# An antibody Fv against a Microbacteriaceae helicase associated domain-containing protein

The surface covered by this antibody, on a helicase associated domain-containing protein from Microbacteriaceae, comprised a loop and neighbouring helices, with positively charged side chains lying among leucines.

Target: MLLYEAFTELEGRTPRESTRARATLSDDERHLGEWARYQRRHEKQLNVYQHARLDVSPAFAWDIRAAAWERSFETCLAHRARTGKLPRLNGADPEEFALARWLGRQLRELQLGRLDATRGRQLEALLRR

Starting Fv: VH: EVQLVESGGGLIQPGGSLRLSCVVSGFELFLYDMSWIRQAPGKGLEWVSVINYDGDTDYADSVKGRFTISRDSSQNTLYLQMNSLRAEDTAVYYCARLGVDSTAWGQGTLVTVSS VL: DIQMTQSPSPLSASVGDRVTITCQASQDINKYLNWYQQKPGKAPKLLIHDASSLQAGVPSRFSGSGSGTDFTFTISSLQPEDIATYYCQQLYNTRVTFGGGTKVEIK

Predicted structure:
């Protein structure tokens, strides 16, 4: 845990977890990535203290996809707070453009019933303003 | 099944007005950017207008000030109000959902502007 | 607005030929270019999004490539049912624009 957090703070990113590119990683980074994958695979075998420690870590995420979704959603909220509008397809602003494409896909997933209820409510509230 | 059905086209004299409707079924139109695209007889596709999922609108320069895009959630319907019509507005008008990796189009409705 | 220049127009080819259509954008649009097929009396149908990503159900003889300003659409072996007009379209901003179209005909 401490080494994982230290790496993340020092490098500004989490340790890489790719099994395909493992031979290109330093020994330290490879071991940290393997440790993170191991914790996720063995979540049910952790005691209450170990689980709580991972839960509150600023670096570790149980579900990397869920954490990425939440970051993108929060970025949409921040964009609206700054500009008064949701992100648009604006190629001149690559960050806004990428966020608008992400949002467009999420709204389609909402329509198709492919989002859980919490995410659906978040997106509906985002549009409601 | 996703369907978009345009109506309201017809023959009109220059300077006249028409309102096109696009009734949508199979999806909630307010979750998407919705567009009007037109095609003059024997010509290519031309974007006319968009209404974004947050309700903001934009128009091609050739129609700005004369055309107004709008939508009605209770009827799941997209509209195009066309005023001060000109001969060059003669086209088939399509209602379209232009998504990043998917699209849906109506069958089109013909608007003919002629003396 | 972003101008899209498409060539050739028209194009005549025989069944089984390789058909190539090009599209040039007036500015860098990255990969954010779509290809449509339109048959007479019908609405356009999306074949390819993001320059090279085939839509589900689209035959593998259709392909696209390119980035930046220059894009290519290819039918590897023209079939009779591929007679149509093909359009490129940018989705780099909400003010979408289309190429002028390429009508593909059988000789």
């Amino acid at each position: 845990m401490l080494l994982y957090e230290a790496f993340t703070e020092l490098e500004g990113r989490t340790p890489r977890e790719s099994t395909r590119a493992r031979a290109t990683l330093s020994d330290d980074e490879r071991h940290l990535g393997e440790w993170a994958r191991y914790q996720r695979r063995h979540e049910k075998q952790l005691n209450v203290y170990q689980h709580a420690r991972l839960d509150v870590s600023p670096a570790f995420a149980w579900d990397i996809r869920a954490a990425a979704w939440e970051r993108s959603f929060e970025t949409c909220l921040a964009h609206r707070a700054r500009t008064g509008k949701l992100p648009r397809l604006n190629g001149a602003d690559p960050e806004e453009f990428a966020l608008a494409r992400w949002l467009g896909r999420q709204l389609r997933e909402l329509q198709l019933g492919r989002l859980d209820a919490t995410r659906g409510r978040q997106l509906e509230a985002l549009l409601r303003r | 099944e996703v369907q978009l059905v345009e109506s309201g086209g017809g023959l009109i004299q220059p300077g006249g007005s028409l309102r096109l409707s696009c009734v949508v079924s199979g999806f909630e139109l307010f979750l998407y950017d919705m567009s009007w695209i037109r095609q003059a007889p024997g010509k290519g596709l031309e974007w006319v207008s968009v209404i974004n999922y947050d309700g903001d609108t934009d128009y091609a320069d050739s129609v700005k000030g004369r055309f107004t895009i709008s939508r009605d959630s209770s009827q799941n319907t997209l509209y195009l109000q066309m005023n001060s019509l000109r001969a060059e507005d003669t086209a088939v008008y399509y209602c379209a959902r232009l998504g990043v990796d998917s699209t849906a189009w109506g069958q089109g409705t013909l608007v003919t502007v002629s003396s | 607005d972003i101008q899209m220049t498409q060539s050739p127009s028209p194009l005549s080819a025989s069944v089984g030929d390789r058909v190539t259509i090009t599209c040039q954008a007036s500015q860098d649009i990255n990969k954010y270019l779509n290809w449509y097929q339109q048959k007479p009396g019908k609405a356009p149908k999306l074949l390819i999004h993001d320059a090279s990503s085939l839509q589900a159900g689209v035959p593998s003889r259709f392909s696209g490539s390119g980035s930046g300003t220059d894009f290519t659409f290819t039918i590897s072996s023209l079939q009779p049912e591929d007679i149509a007009t093909y359009y490129c379209q940018q989705l780099y901003n909400t003010r979408v624009t289309f190429g002028g179209g390429t009508k593909v005909e059988i000789k």

All structures and binding outcomes here were predicted by computation, and none came from an assay. Antibody residues are labelled HC (heavy chain) or LC (light chain), and numbering is sequential along each chain. Each variant was built from and compared with the parent, the best design up to that point.

## 1. HC E28N, Y53F and D54I

HC E28N, Y53F and D54I together were predicted to destabilize the complex greatly. No reliable pose emerged. In the parent, HC Y53 and D54 of CDR-H2 hydrogen-bonded to the target backbone at P87 and L86, and the aspartate paired with target R88. Removing those polar groups plausibly contributed.

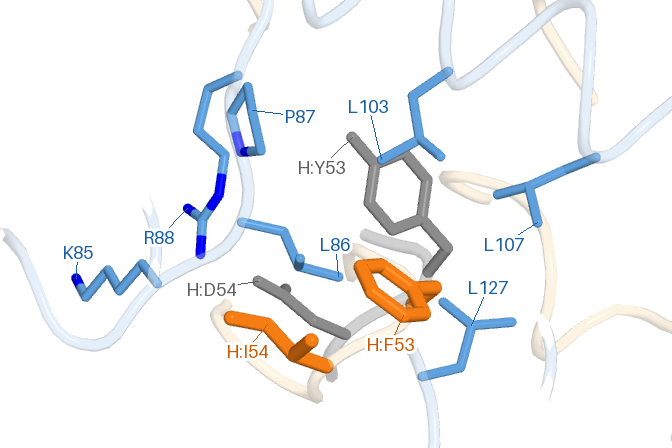
HC Y53F and D54I are overlaid on the parent pose near target L86, P87 and R88, with old side chains gray, new ones orange and target residues blue. The close-ups each come from a single predicted structure, whose polar contacts are dashed; the text counts only contacts that most of the models share.

## 2. HC Y32F and Y53H, LC Y92K

With HC Y32F, HC Y53H and LC Y92K, predicted affinity was lower. HC F32 shifted from target R108 and Q111 to L107, while HC H53 kept target L86 but lost P87, L103 and L107. LC K92 retained the backbone-to-backbone bond with target G91 but lost the tyrosine's additional hydrogen bond there.

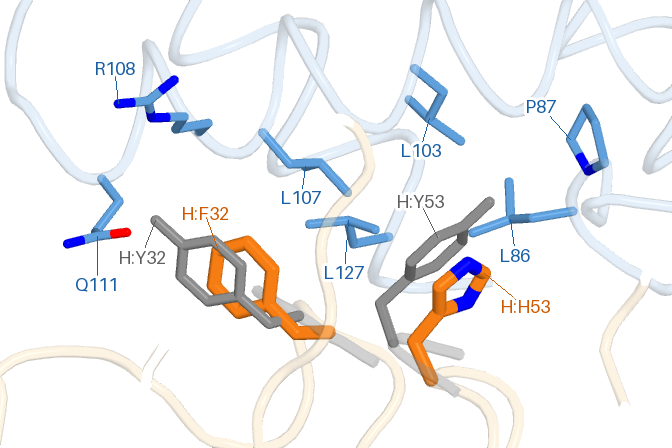
HC Y53H and Y32F appear with target L86, L107, R108 and Q111.

## 3. HC L31W, LC Y32D and Y92K

The variant carrying HC L31W, LC Y32D and LC Y92K was predicted to bind far worse. It could not be placed with confidence. LC Y32 had rested against target F97 and R101, offering a broad face that aspartate lacks, and the tryptophan may have crowded target Q111.

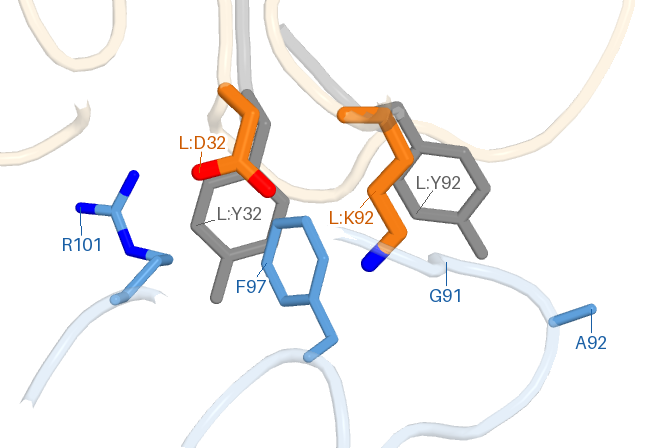
LC Y92K and Y32D are overlaid on the parent pose near target G91, F97 and R101.

## 4. HC N52R and V100G, LC Y92R

Predicted affinity was much lower after HC N52R, HC V100G and LC Y92R. The binding geometry was uncertain. Arginine at HC 52 may have repelled nearby target R88, and glycine removed a side chain that had lain against target R101 and R105.

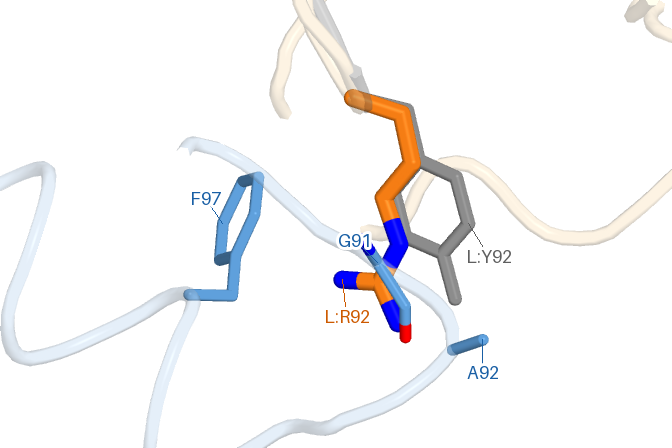
LC Y92R is overlaid on the parent pose beside target G91, A92 and F97.

## 5. HC D54T

HC D54T alone was predicted to bind worse. Threonine only grazed target L86, losing the aspartate's hydrogen bond to that backbone and its salt bridge with target R88. Neighbouring HC Y53 also left target L107. A carboxylate apparently suited this basic loop better than a branched, neutral side chain.

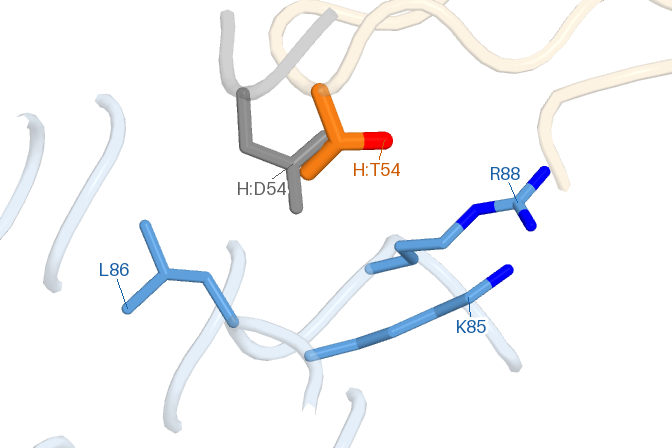
HC D54T is shown with target K85, L86 and R88.

## 6. LC T94Q

LC T94Q, in CDR-L3, was predicted to stabilize the complex greatly, and this variant became the parent. Threonine had scarcely reached target L89. Glutamine lay against target R88, and its backbone hydrogen-bonded to that of L89. Removing threonine's branch close to the main chain may have let the loops pair.

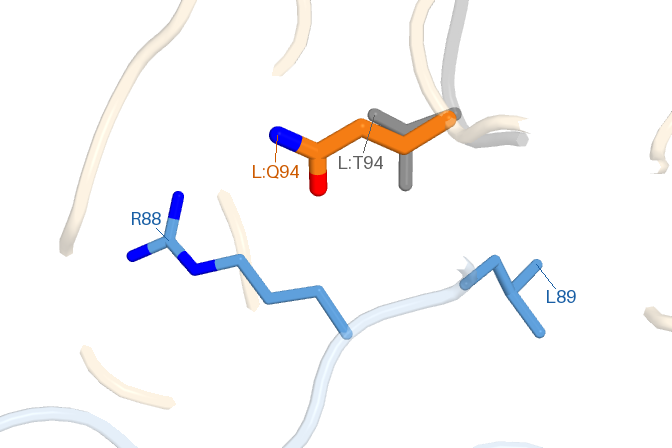
LC T94Q appears beside target R88 and L89.

## 7. HC Y32F and D101N, LC N93D

Predicted affinity was higher with HC Y32F, HC D101N and LC N93D, and all were carried forward. HC F32 preserved the packing against target R108 and Q111. HC N101 gave up salt bridges with target R105 and R108 but bonded to R108 through its backbone. LC 93, previously peripheral, now touched target G91 and hydrogen-bonded to its backbone. LC Q27 also gained a bond there, while LC Y92 lost one. Closer loop pairing may have outweighed the lost salt bridges, although no mutation was isolated.

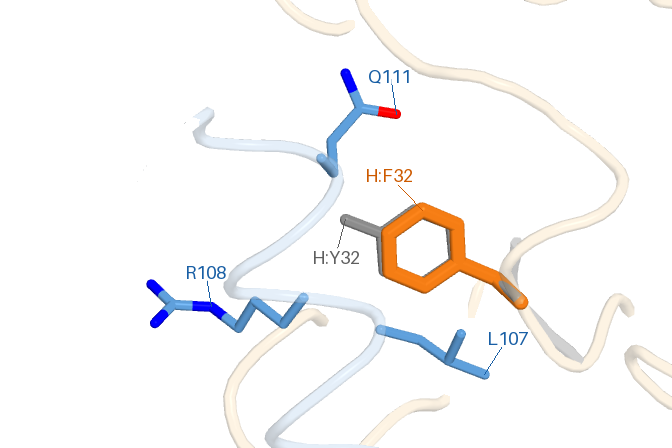
HC Y32F is shown with target L107, R108 and Q111.

## 8. HC F32Y and V100P, LC D93T

Combining HC F32Y, HC V100P and LC D93T was predicted to destabilize the complex severely. The restored tyrosine only skimmed target R108 and Q111, and proline in CDR-H3 kept target R101 but lost R105. LC T93 and Q27 lacked the parent's bonds to target G91, suggesting a looser hold on both helix and loop.

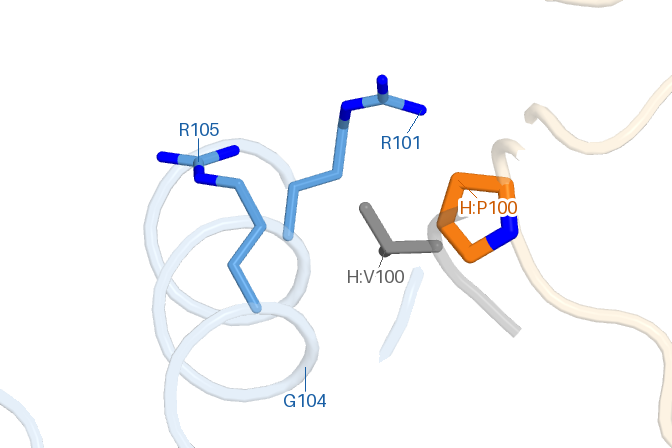
HC V100P appears with target R101, G104 and R105.

## 9. HC F32Y and Y53T, LC L91I

With HC F32Y, HC Y53T and LC L91I, the Fv was predicted to bind much worse. Threonine may have covered target L86, L103, L107 and L127 poorly compared with HC Y53, but without a trustworthy pose the cause remained open.

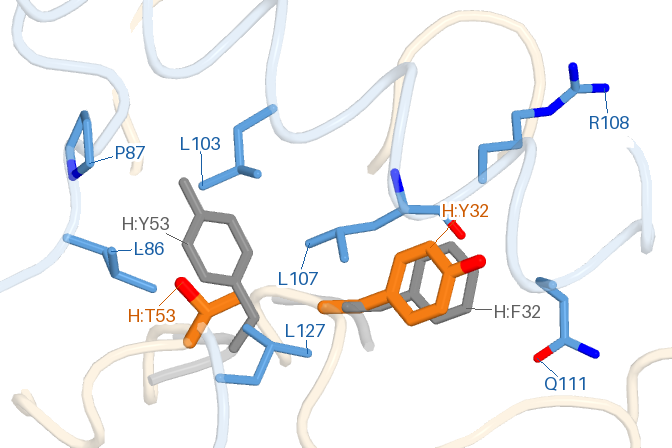
HC Y53T and F32Y are overlaid on the parent pose near target L86, L107 and Q111.

## 10. LC L91F

LC L91F left predicted affinity about the same, and the parent was retained. Phenylalanine met target L89 as leucine had, suggesting room for either hydrophobic side chain. LC Q27 lost its bond to target G91 without evident net cost.

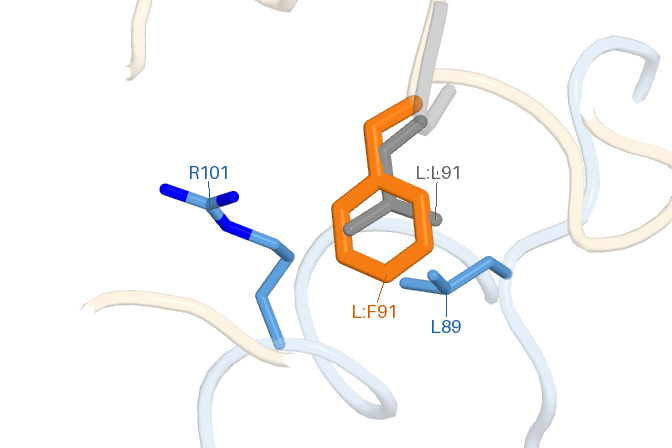
LC L91F is shown with target L89 and R101.

## 11. LC Q94S

LC Q94S was predicted to bind about as well as the parent and was not adopted. Serine exchanged packing against target R88 for a hydrogen bond, and LC D93 replaced HC D56 in a salt bridge to that arginine. The backbone bond to target L89 survived, suggesting that it mattered more than glutamine itself.

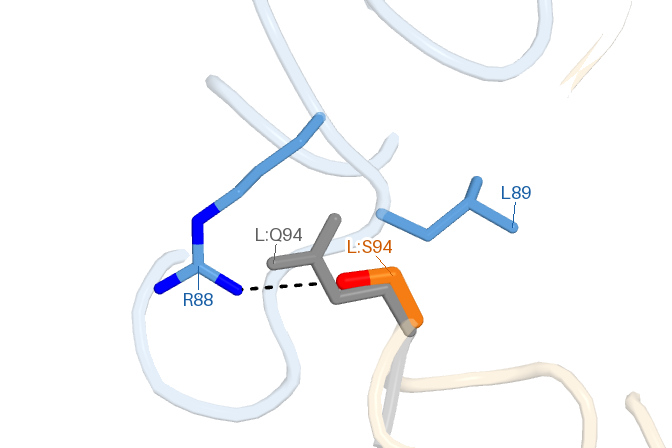
LC Q94S appears beside target R88 and L89.

## 12. HC N101Y, LC L91T and D93E

HC N101Y, LC L91T and LC D93E together lowered predicted affinity. HC Y101 kept the backbone bond to target R108, but LC T91 hardly reached target L89, LC E93 lost the bond to target G91, and LC Q94 no longer lay against target R88. A smaller, polar residue and a longer acid probably fitted this loop less well.

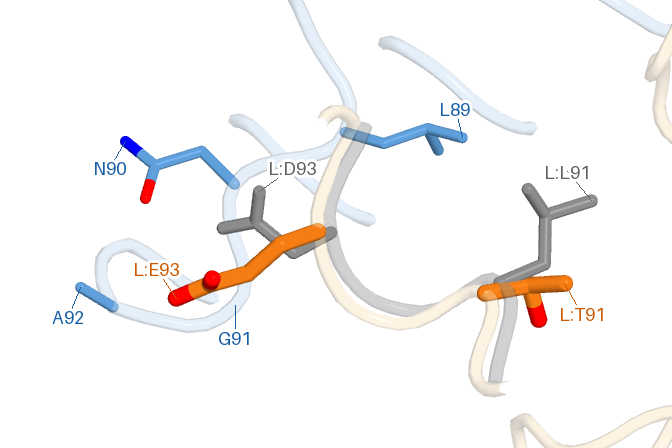
LC D93E and L91T are shown with target L89, N90 and G91.

## 13. HC G26N and E28Y, LC Y32R

The combination of HC G26N, HC E28Y and LC Y32R was predicted to bind far worse. No dependable pose was found. The CDR-H1 mutations may have disturbed the backbone bond from HC 28 to target Q111, while LC R32 would have brought a like charge near target R101.

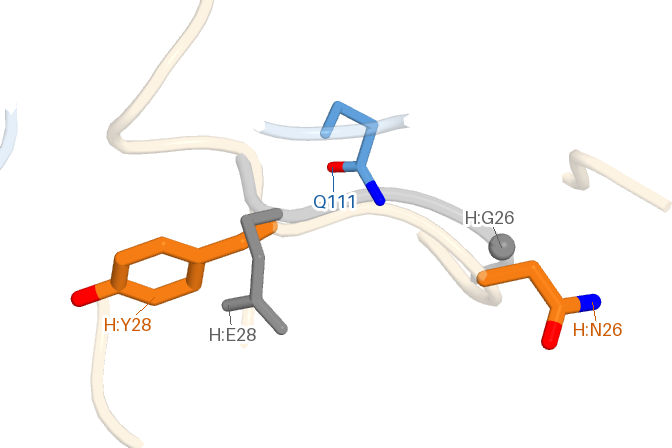
HC E28Y and G26N are overlaid on the parent pose near target Q111.

## 14. HC F30R and Y53V, LC L91F

HC F30R, HC Y53V and LC L91F were together predicted to stabilize the complex, and all were kept. HC F30 had merely brushed target L127, whereas arginine formed a salt bridge with target E124. HC V53 retained only target L107 among the tyrosine's partners, and LC F91 maintained packing against target L89. Since LC L91F had been neutral alone, the gain probably arose in the HC, perhaps from the salt bridge, but those mutations were not separated.

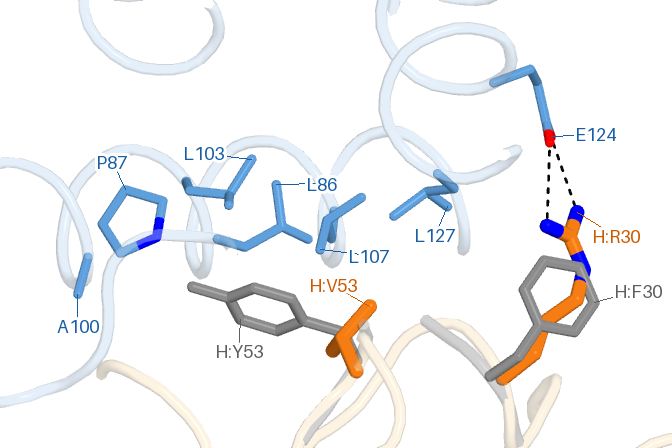
HC Y53V and F30R appear with target L107, E124 and L127.

## What the target asked of a binder

Variant 14 was the best design overall, with a confidently modelled interface and far higher predicted affinity than the start. It carried HC F30R, Y32F, Y53V and D101N with LC L91F, N93D and T94Q.

Final Fv: VH: EVQLVESGGGLIQPGGSLRLSCVVSGFELRLFDMSWIRQAPGKGLEWVSVINVDGDTDYADSVKGRFTISRDSSQNTLYLQMNSLRAEDTAVYYCARLGVNSTAWGQGTLVTVSS VL: DIQMTQSPSPLSASVGDRVTITCQASQDINKYLNWYQQKPGKAPKLLIHDASSLQAGVPSRFSGSGSGTDFTFTISSLQPEDIATYYCQQFYDQRVTFGGGTKVEIK

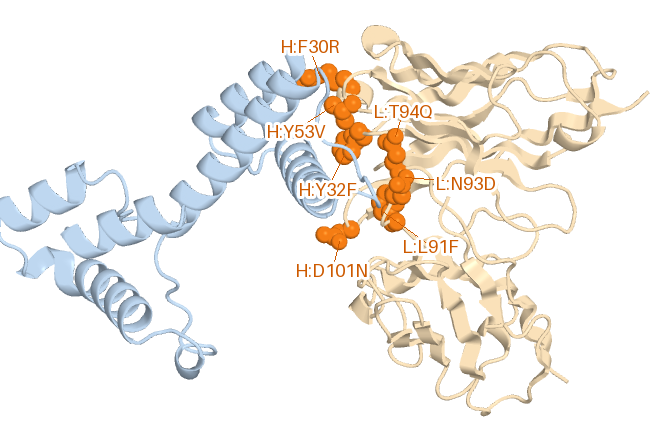
The final complex shows the target in pale blue, the binder in pale orange and the side chains changed from the start as orange spheres.

The predictions favored a CDR-L3 that paired backbones with target L89 and G91. The clearest evidence was for glutamine or serine over threonine at LC 94, accompanied by leucine or phenylalanine at LC 91, tyrosine at LC 92 and aspartate at LC 93.

They also favored aspartate at HC 54, beside target L86 and R88. The best design kept the acids HC D56, facing target K85 and R88, and LC D50, facing target R101, while HC R30 reached the acidic target E124. Against the helices it placed aromatic rings at HC 32 and LC 32 and valines at HC 53 and HC 100.

The predictions disfavored threonine at HC 54 and, on the weaker evidence of combined mutations, positive charge at HC 52 or LC 92, either charge at LC 32, and glycine or proline at HC 100.